Student: The target is the DNA starvation/stationary phase protection protein Dps, from Myxococcia, though the sequence may cover only one domain of it.
Target sequence: MSTPFSNHVSLPQEAKTQLVDTLNSMLATTSDLRSQVKQAHWNIKGPQFVARHELFDNLAAKLLGYADVIAERAATLGGYATGTVRQSAEHSKLPEYDVRAVDGKHHIKALVDRYSEYTRLIRHAVNQAEKVDDPATEDVYTEILRGTELDMWFLESHLNV
Starting binder, the first current lead: QYLMSEEELEEFKEAIEELFEYVKEENKELYDEVERIEEMFEEFVDAYYEEDDSDNIEYLWSDFMKALMKFANNDKEFRDLMLEFLAEN

The predicted pose of the binder on its target:
């Protein structure tokens, strides 16, 4: 049951259930993206190592923050946040990462592709929250969307470095 | 070319200078911190064109980008202005 806990959020129960399901899908996807950023961080080789390590550390920290606000919103709506590694592995919407990659430009291009997909998914989540008339969840997703677009700009700024 | 080509640097330089001018025009309270980050960027640009040691050029880029990222992460007013600028460009 996606929303087993009572709460005073003034939305239909069906809307709360739908929102929590999507929040948990995005929690899984956000956690997986963070794991892929950390994979790049641990394995990147070649020139610009220091700058790229700093970048990936920053991105991973921001994704952890996004996961936290997503999970908290799911709980506020009366659901469980389902954020274990195994939940992420089962429910992430991202393609698997090339765990043998070491080339710097390969990693940055791969992460740009994942961030582009993540941005698309967040836009879908924004639209869902709007349709069920939940501006608080819409605001959570919109803040993440704006942050992710900035993160993508920083990532792309390192593409030719 | 492990760092930007000269053409790529000039494109980035033009964009970042426009961003800094936009932010300074929109919020005078951010002026001093933007100026500090601009000085870090100019130090990188100077090292690039003087063909300084590649390790130093990399360090200066990293230092500039770290400061810019920290500013964007910790100051909501700067972050919002940066996002407004990027959405228009």
């Amino acid at each position: 049951m996606s929303t087993p806990f009572s709460n005073h959020v003034s939305l239909p129960q069906e809307a709360k259930t739908q929102l929590v399901d999507t929040l948990n899908s995005m929690l899984a996807t956000t956690s997986d993206l963070r794991s892929q950023v950390k994979q790049a961080h641990w394995n990147i080789k070649g020139p610009q190592f220091v700058a790229r390590h700093e970048l990936f550390d920053n991105l991973a920290a921001k994704l952890l923050g996004y996961a936290d606000v997503i999970a908290e919103r799911a709980a506020t709506l009366g659901g469980y946040a389902t954020g274990t590694v195994r939940q992420s592995a089962e429910h992430s919407k991202l393609p698997e990462y090339d765990v043998r990659a070491v080339d710097g430009k390969h990693h940055i291009k791969a992460l740009v592709d994942r961030y582009s997909e993540y941005t698309r998914l967040i836009r879908h989540a924004v639209n869902q929250a709007e349709k069920v008339d939940d501006p608080a969840t819409e605001d959570v997703y919109t803040e993440i969307l704006r942050g992710t677009e900035l993160d993508m700009w920083f990532l792309e700024s390192h593409l030719n470095v | 070319q492990y760092l930007m080509s000269e053409e790529e640097l000039e494109e980035f330089k033009e964009a970042i200078e426009e961003l800094f001018e936009y932010v300074k025009e929109e919020n005078k309270e951010l002026y001093d911190e933007v100026e500090r980050i601009e000085e870090m960027f100019e130090e990188f640009v100077d090292a690039y064109y003087e063909e300084d040691d590649s390790d130093n050029i990399e360090y200066l880029w990293s230092d500039f980008m770290k400061a810019l990222m920290k500013f964007a992460n910790n100051d909501k007013e700067f972050r919002d202005l940066m996002l407004e600028f990027l959405a228009e460009n």
Every structure and every binding outcome we discuss comes from a structure prediction model; nothing has been measured in an assay. The first mutant is S62D, on helix 3 of the binder. What does an acid do there?

Tutor: Computed binding goes down. In the starting design, the binder's Ser62 sits against the target's Ala51, and Asp62 stays against that same residue. Nearby, the binder's Glu58 loses a hydrogen bond to the backbone of the target's Phe49, and Met65 loses its contact with His158. A likely reason is that a charged side chain gains little beside a small, nonpolar alanine. The current lead is unchanged.

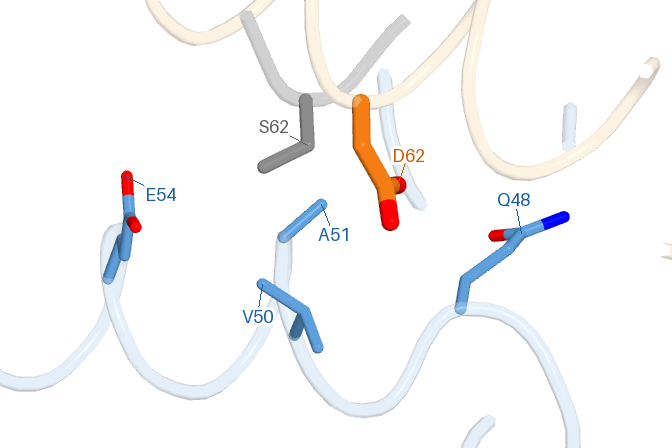
Close-up of S62D, with the old side chain in gray, the new one in orange, and the target's Gln48, Val50, Ala51 and Glu54 in blue. Dashes in these pictures mark polar contacts in a single prediction; the description keeps to bonds found in a majority of the models.

Student: Next is F12A, on helix 1. How much can one ring matter?

Tutor: A great deal, it seems: computed binding goes down sharply. Phe12 of the binder rests on the target's Trp153, whereas Ala12 has no reliably predicted position against the target. The probable cause is size, since alanine is too small to replace the aromatic surface that phenylalanine offers a tryptophan. The starting design remains the current lead.

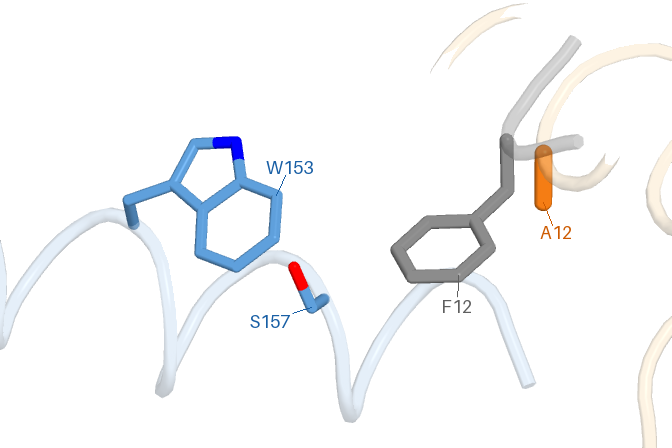
Close-up of F12A, showing the target's Trp153 and Ser157.

Student: Now a double mutant on helix 3, W61F + M65L. Both mutations keep the side chains hydrophobic. Is that enough?

Tutor: Computed binding stays about level, so the current lead is kept. Trp61 touches the target's Val161; Phe61 keeps that contact and adds Asn160. Met65 lies against Phe154 and His158, while Leu65 meets Ser157 and His158 instead. Around them, Met4 gains Asn160 and Ser62 gains a hydrogen bond to Gln48, but Leu3 loses Gln48, Glu8 loses Asn160, and Glu58 loses its hydrogen bond to the backbone of Gln48. Perhaps these gains and losses offset each other, as hydrophobic character is preserved at both positions.

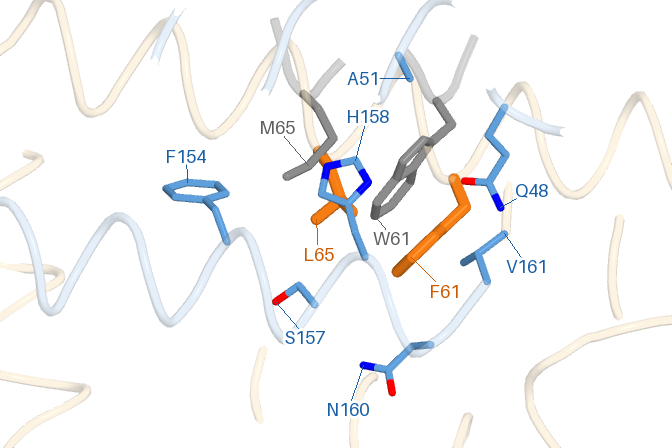
Close-up of W61F + M65L, showing the target's Gln48, Ala51, Phe154, Ser157, His158, Asn160 and Val161.

Student: Then L3F, in the loop before helix 1. What does an aromatic side chain do there?

Tutor: Computed binding goes up, and L3F becomes part of the current lead. Leu3 already touches the target's Gln48 and Val161, and Phe3 touches the same two, so the list of contacts doesn't explain the gain. One plausible reason is that the larger ring covers more of the same surface.

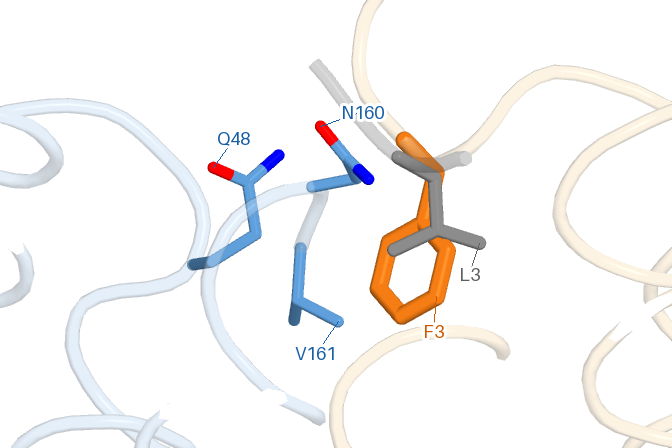
Close-up of L3F, showing the target's Gln48, Asn160 and Val161.

Student: The next mutant changes three helices at once: E8S + L68I + L86E, on helices 1, 3 and 4. What happens?

Tutor: Computed binding falls a long way. In the current lead, Glu8 hydrogen-bonds to the target's Asn160, Leu68 sits against Trp153 and Phe154, and Leu86 covers Trp153. After the change, none of the three new side chains has a trustworthy position at the interface. Two hydrophobic contacts around Trp153 are disturbed together, which may be why the loss is so large, but this mutant can't say which mutation is to blame. None is carried forward.

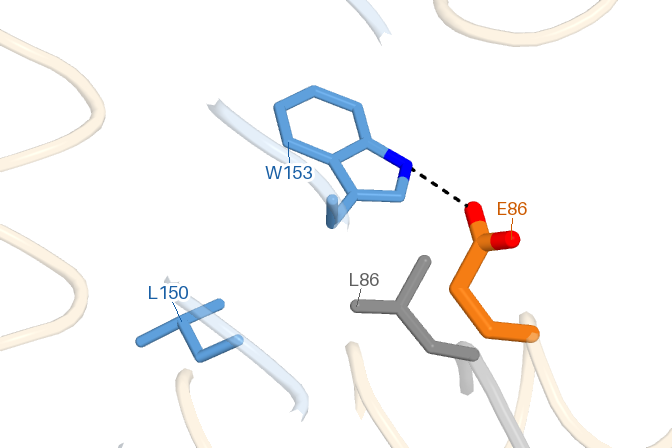
Close-up of L86E from the mutant E8S + L68I + L86E, showing the target's Leu150 and Trp153.

Student: So take L86E alone, on the current lead. How much of that drop does it reproduce?

Tutor: Some of it: computed binding goes down, but less drastically. Glu86 still touches the target's Trp153, as Leu86 does, yet it now lies close to Glu156, which carries the same charge. Ala72 and Leu83 pick up contacts with Leu150 and Glu149, while Glu8 loses its hydrogen bond to Asn160. Repulsion between the two acids is a reasonable explanation. The lead keeps Leu86, and the larger loss in the triple mutant suggests that E8S, L68I or the combination adds harm.

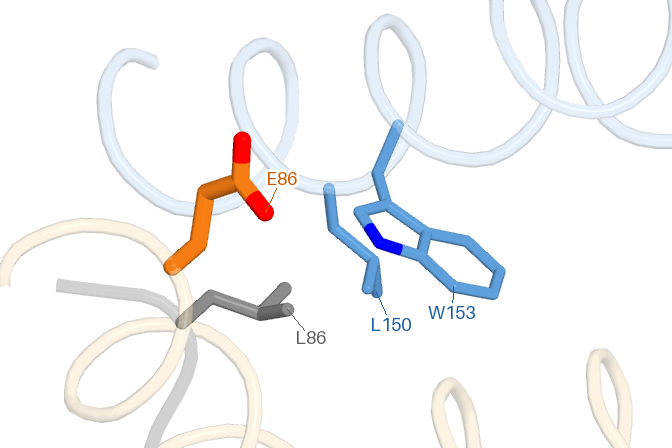
Close-up of L86E as a single mutation, showing the target's Leu150 and Trp153.

Student: Another triple: L9M + E10K on helix 1, with S62A on helix 3. Position 62 disliked an acid; what about a plain methyl group?

Tutor: Computed binding goes up, and all three mutations join the current lead. Positions 9 and 10 have no steady contact with the target before or after. Ser62 touches Ala51, whereas Ala62 touches both Val50 and Ala51, and Met4 gains Val161. A small nonpolar side chain plausibly suits that nonpolar pair, but the three mutations were never separated, so S62A can't claim the whole gain.

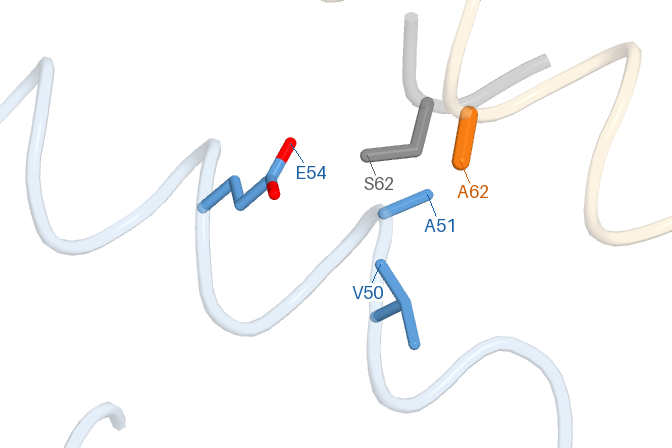
Close-up of S62A from the mutant L9M + E10K + S62A, showing the target's Val50, Ala51 and Glu54.

Student: Next, D46N + W61M, on helices 2 and 3. Can a flexible methionine stand in for tryptophan?

Tutor: Not here: computed binding goes down sharply. Position 46 has no steady target contact in either version. Trp61 of the current lead reaches the target's Ser157, His158 and Val161, while Met61 keeps only Val161. Phe12 also loses Trp153, although Asn73 gains Lys62. The loss of broad aromatic surface at position 61 is the likeliest cause, though D46N came along with it. The lead stands.

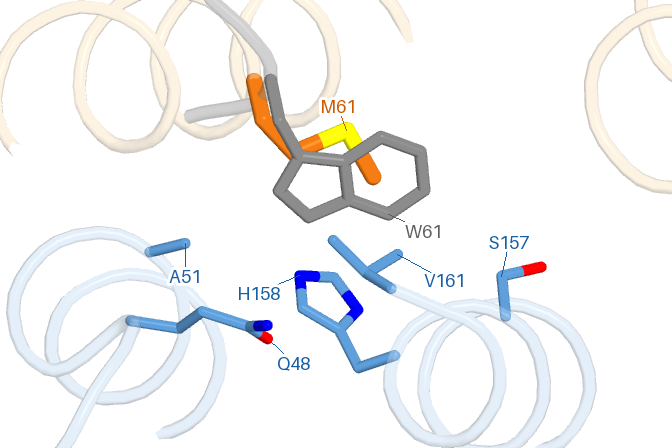
Close-up of W61M from the mutant D46N + W61M, showing the target's Gln48, Ala51, Ser157, His158 and Val161.

Student: What about M4A + E38K + E58D, spread over the loop and helices 2 and 3?

Tutor: Computed binding goes down, and the current lead is kept. Met4 touches the target's Asn160 and Val161 and shares a backbone-to-backbone hydrogen bond with Asn160; Ala4 makes only slight contact with Asn160. Position 38 has no steady contact either way, and Asp58 stays against Gln48 just as Glu58 does. Tyr2 gains Val161, and Phe3 trades Gln48 for Asn160. Alanine's smaller size may account for the loss, but the mutations came as a set.

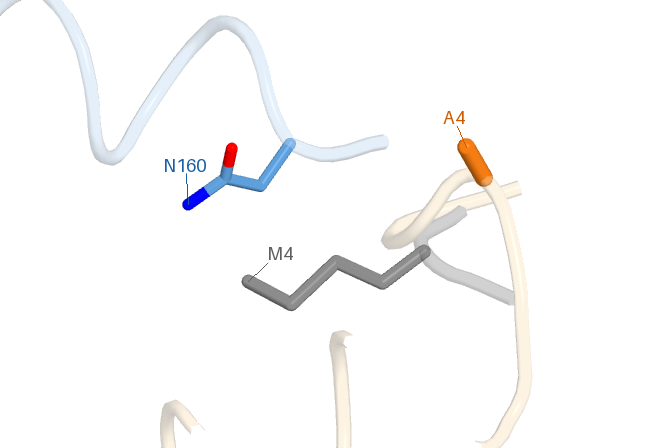
Close-up of M4A from the mutant M4A + E38K + E58D, with the old binder laid onto the new pose and the target's Asn160 shown.

Student: Q1D changes the very first residue. Does a charge at the end of the chain matter?

Tutor: Computed binding barely moves, and the current lead keeps Gln1. Gln1 has no steady contact; Asp1 settles against the target's Pro47 but also comes near Asp103. The new contact and the repulsion between like charges may roughly cancel.

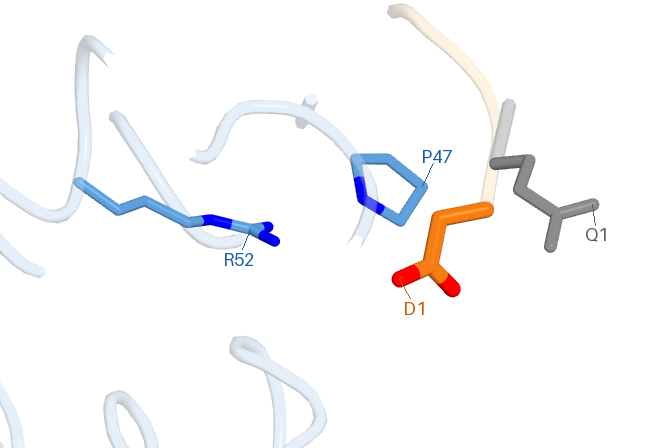
Close-up of Q1D, showing the target's Pro47 and Arg52.

Student: Then E8K + M82Y, on helices 1 and 4. Is a bigger, aromatic residue at 82 useful?

Tutor: Computed binding goes down, so neither mutation is kept. Lys8 touches the target's Asn160 as Glu8 does, and Tyr82 touches Leu150, Trp153 and Phe154 exactly as Met82 does. The only listed loss is Met4's contact with Val161. These contacts don't really explain the result, and the two mutations can't be told apart.

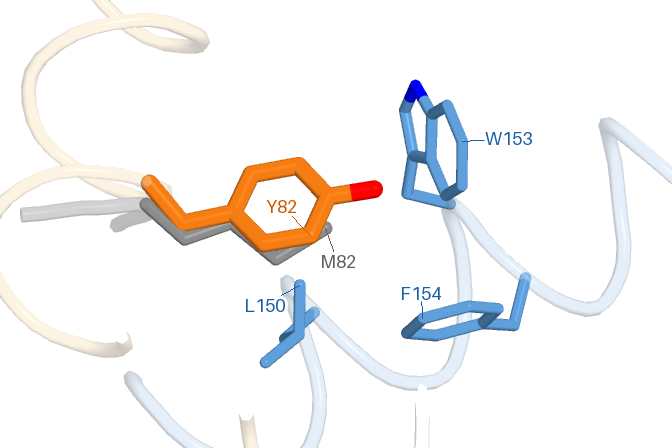
Close-up of M82Y from the mutant E8K + M82Y, showing the target's Leu150, Trp153 and Phe154.

Student: Now F3Q + W61Q, which swaps two aromatic residues for polar ones. What follows?

Tutor: Computed binding drops heavily. Phe3 gives up Gln48 and Val161, leaving Gln3 with a faint touch on Pro47. Trp61 gives up Ser157, His158 and Val161, leaving Gln61 just grazing Gln48 and Ala51. Phe12 also loses Trp153, and Lys66 loses its salt bridge with Glu54. Glutamine probably can't replace the hydrophobic surface of either ring, though the pair doesn't show which loss costs more. Both aromatics stay in the lead.

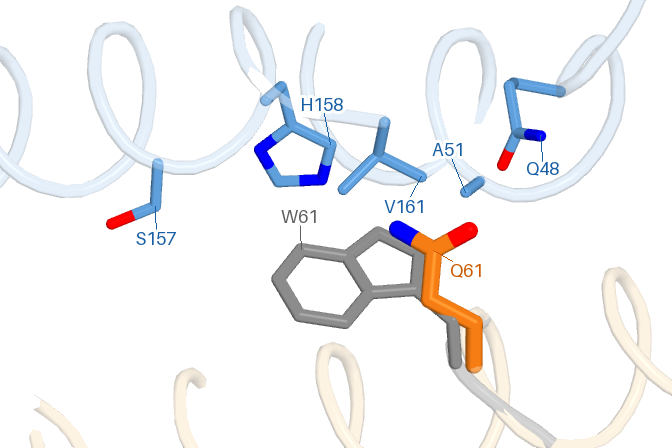
Close-up of W61Q from the mutant F3Q + W61Q, showing the target's Gln48, Ala51, Ser157, His158 and Val161.

Student: E8D + E58D shortens two acids, on helices 1 and 3. Does one carbon matter?

Tutor: Computed binding goes up, and both mutations enter the current lead. Asp8 makes less of the target's Asn160 than Glu8 does. Asp58 still sits against Gln48 and now hydrogen-bonds to it as well. That added polar contact may be what helps, but the mutations weren't tested separately.

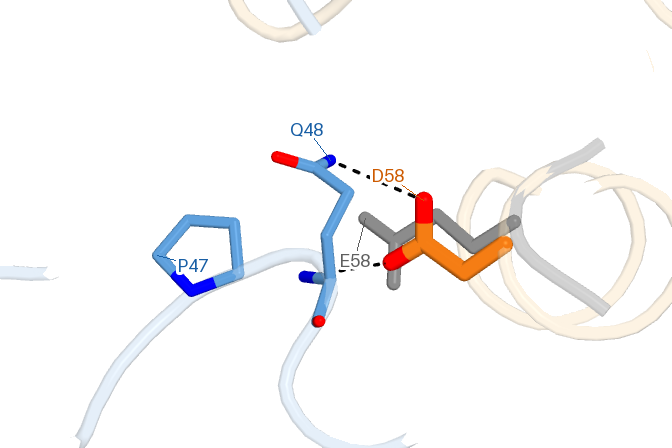
Close-up of E58D from the mutant E8D + E58D, showing the target's Pro47 and Gln48.

Student: W61M returns with company: M4A + W61M + M65F. Could a phenylalanine next door change the picture?

Tutor: Computed binding holds about even, and the current lead is retained. Met61 touches Gln48, Ala51, His158 and Val161, where Trp61 has only the last two. Phe65 keeps Phe154 and His158 and adds Ser157. Ala4 still meets Val161, now with a backbone-to-backbone hydrogen bond. Met9 and Phe12 gain Val161, while Asp58 exchanges its hydrogen bond to Gln48 for one to the backbone of Phe49. The new ring at 65 might compensate for the one lost at 61.

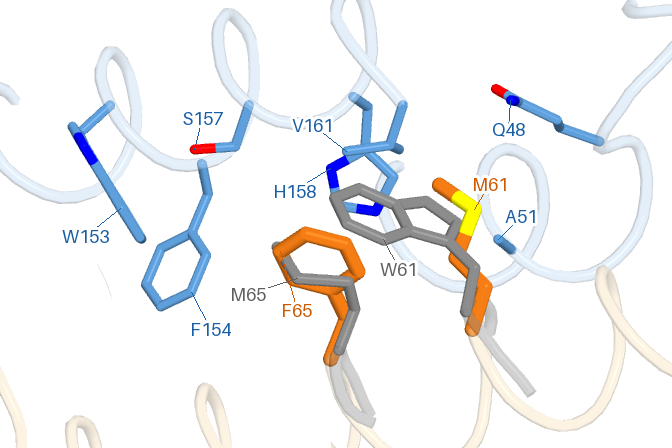
Close-up of W61M + M65F from the mutant M4A + W61M + M65F, showing the target's Gln48, Ala51, Trp153, Phe154, Ser157, His158 and Val161.

Student: And W61M by itself, on the same lead?

Tutor: Computed binding goes down steeply. Met61 touches Ala51 and His158 but loses Val161, and Phe3 loses Val161 too. Asp58 swaps its hydrogen bond to Gln48 for ones to the backbone of Phe49 and Val50, which evidently doesn't make up the difference. Methionine's lack of an aromatic ring is the likely problem, and M4A, M65F or both seem to have rescued it in the previous mutant. Trp61 stays.

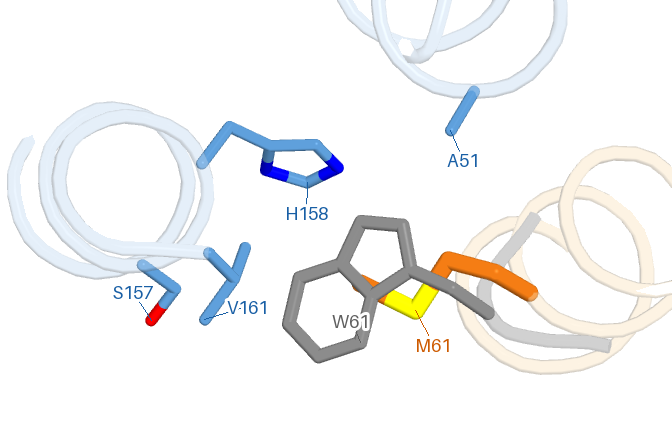
Close-up of W61M as a single mutation, showing the target's Ala51, Ser157, His158 and Val161.

Student: So which design finishes on top?

Tutor: The lead carrying L3F, E8D, L9M, E10K, E58D and S62A, whose computed binding is far above the starting design's. Whether it binds in reality is unknown.
Final binder: QYFMSEEDMKEFKEAIEELFEYVKEENKELYDEVERIEEMFEEFVDAYYEEDDSDNIDYLWADFMKALMKFANNDKEFRDLMLEFLAEN

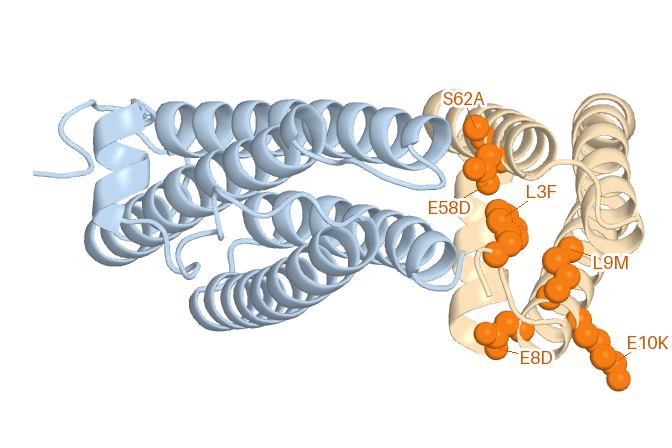
The whole final complex, with the target in pale blue, the binder in pale orange, and the side chains that differ from the start as orange spheres.

Student: What does this target want from a binder, then?

Tutor: The predictions favor aromatic side chains at three binder positions: Phe12 against the target's Trp153, Trp61 against His158 and Val161, and Phe3 against Gln48 and Val161. Phe61 was tolerated alongside M65L, but Met61 alone was costly. Position 86 favors a hydrophobic residue on Trp153, and an acid near Glu156 is best avoided. Position 62 favors something small and nonpolar beside Val50 and Ala51; Asp did worse there, while Ala came with a gain shared by two other mutations. Asp58 looks suitable beside Gln48, though its gain arrived with E8D.

Some positions stay open. M4A appeared in one weaker mutant and one that broke even, and M82Y was tested only with E8K. The final model also pairs Lys66 with Glu54 and Asp80 with Arg146. Those opposite charges make sense to keep, though neither binder residue was mutated.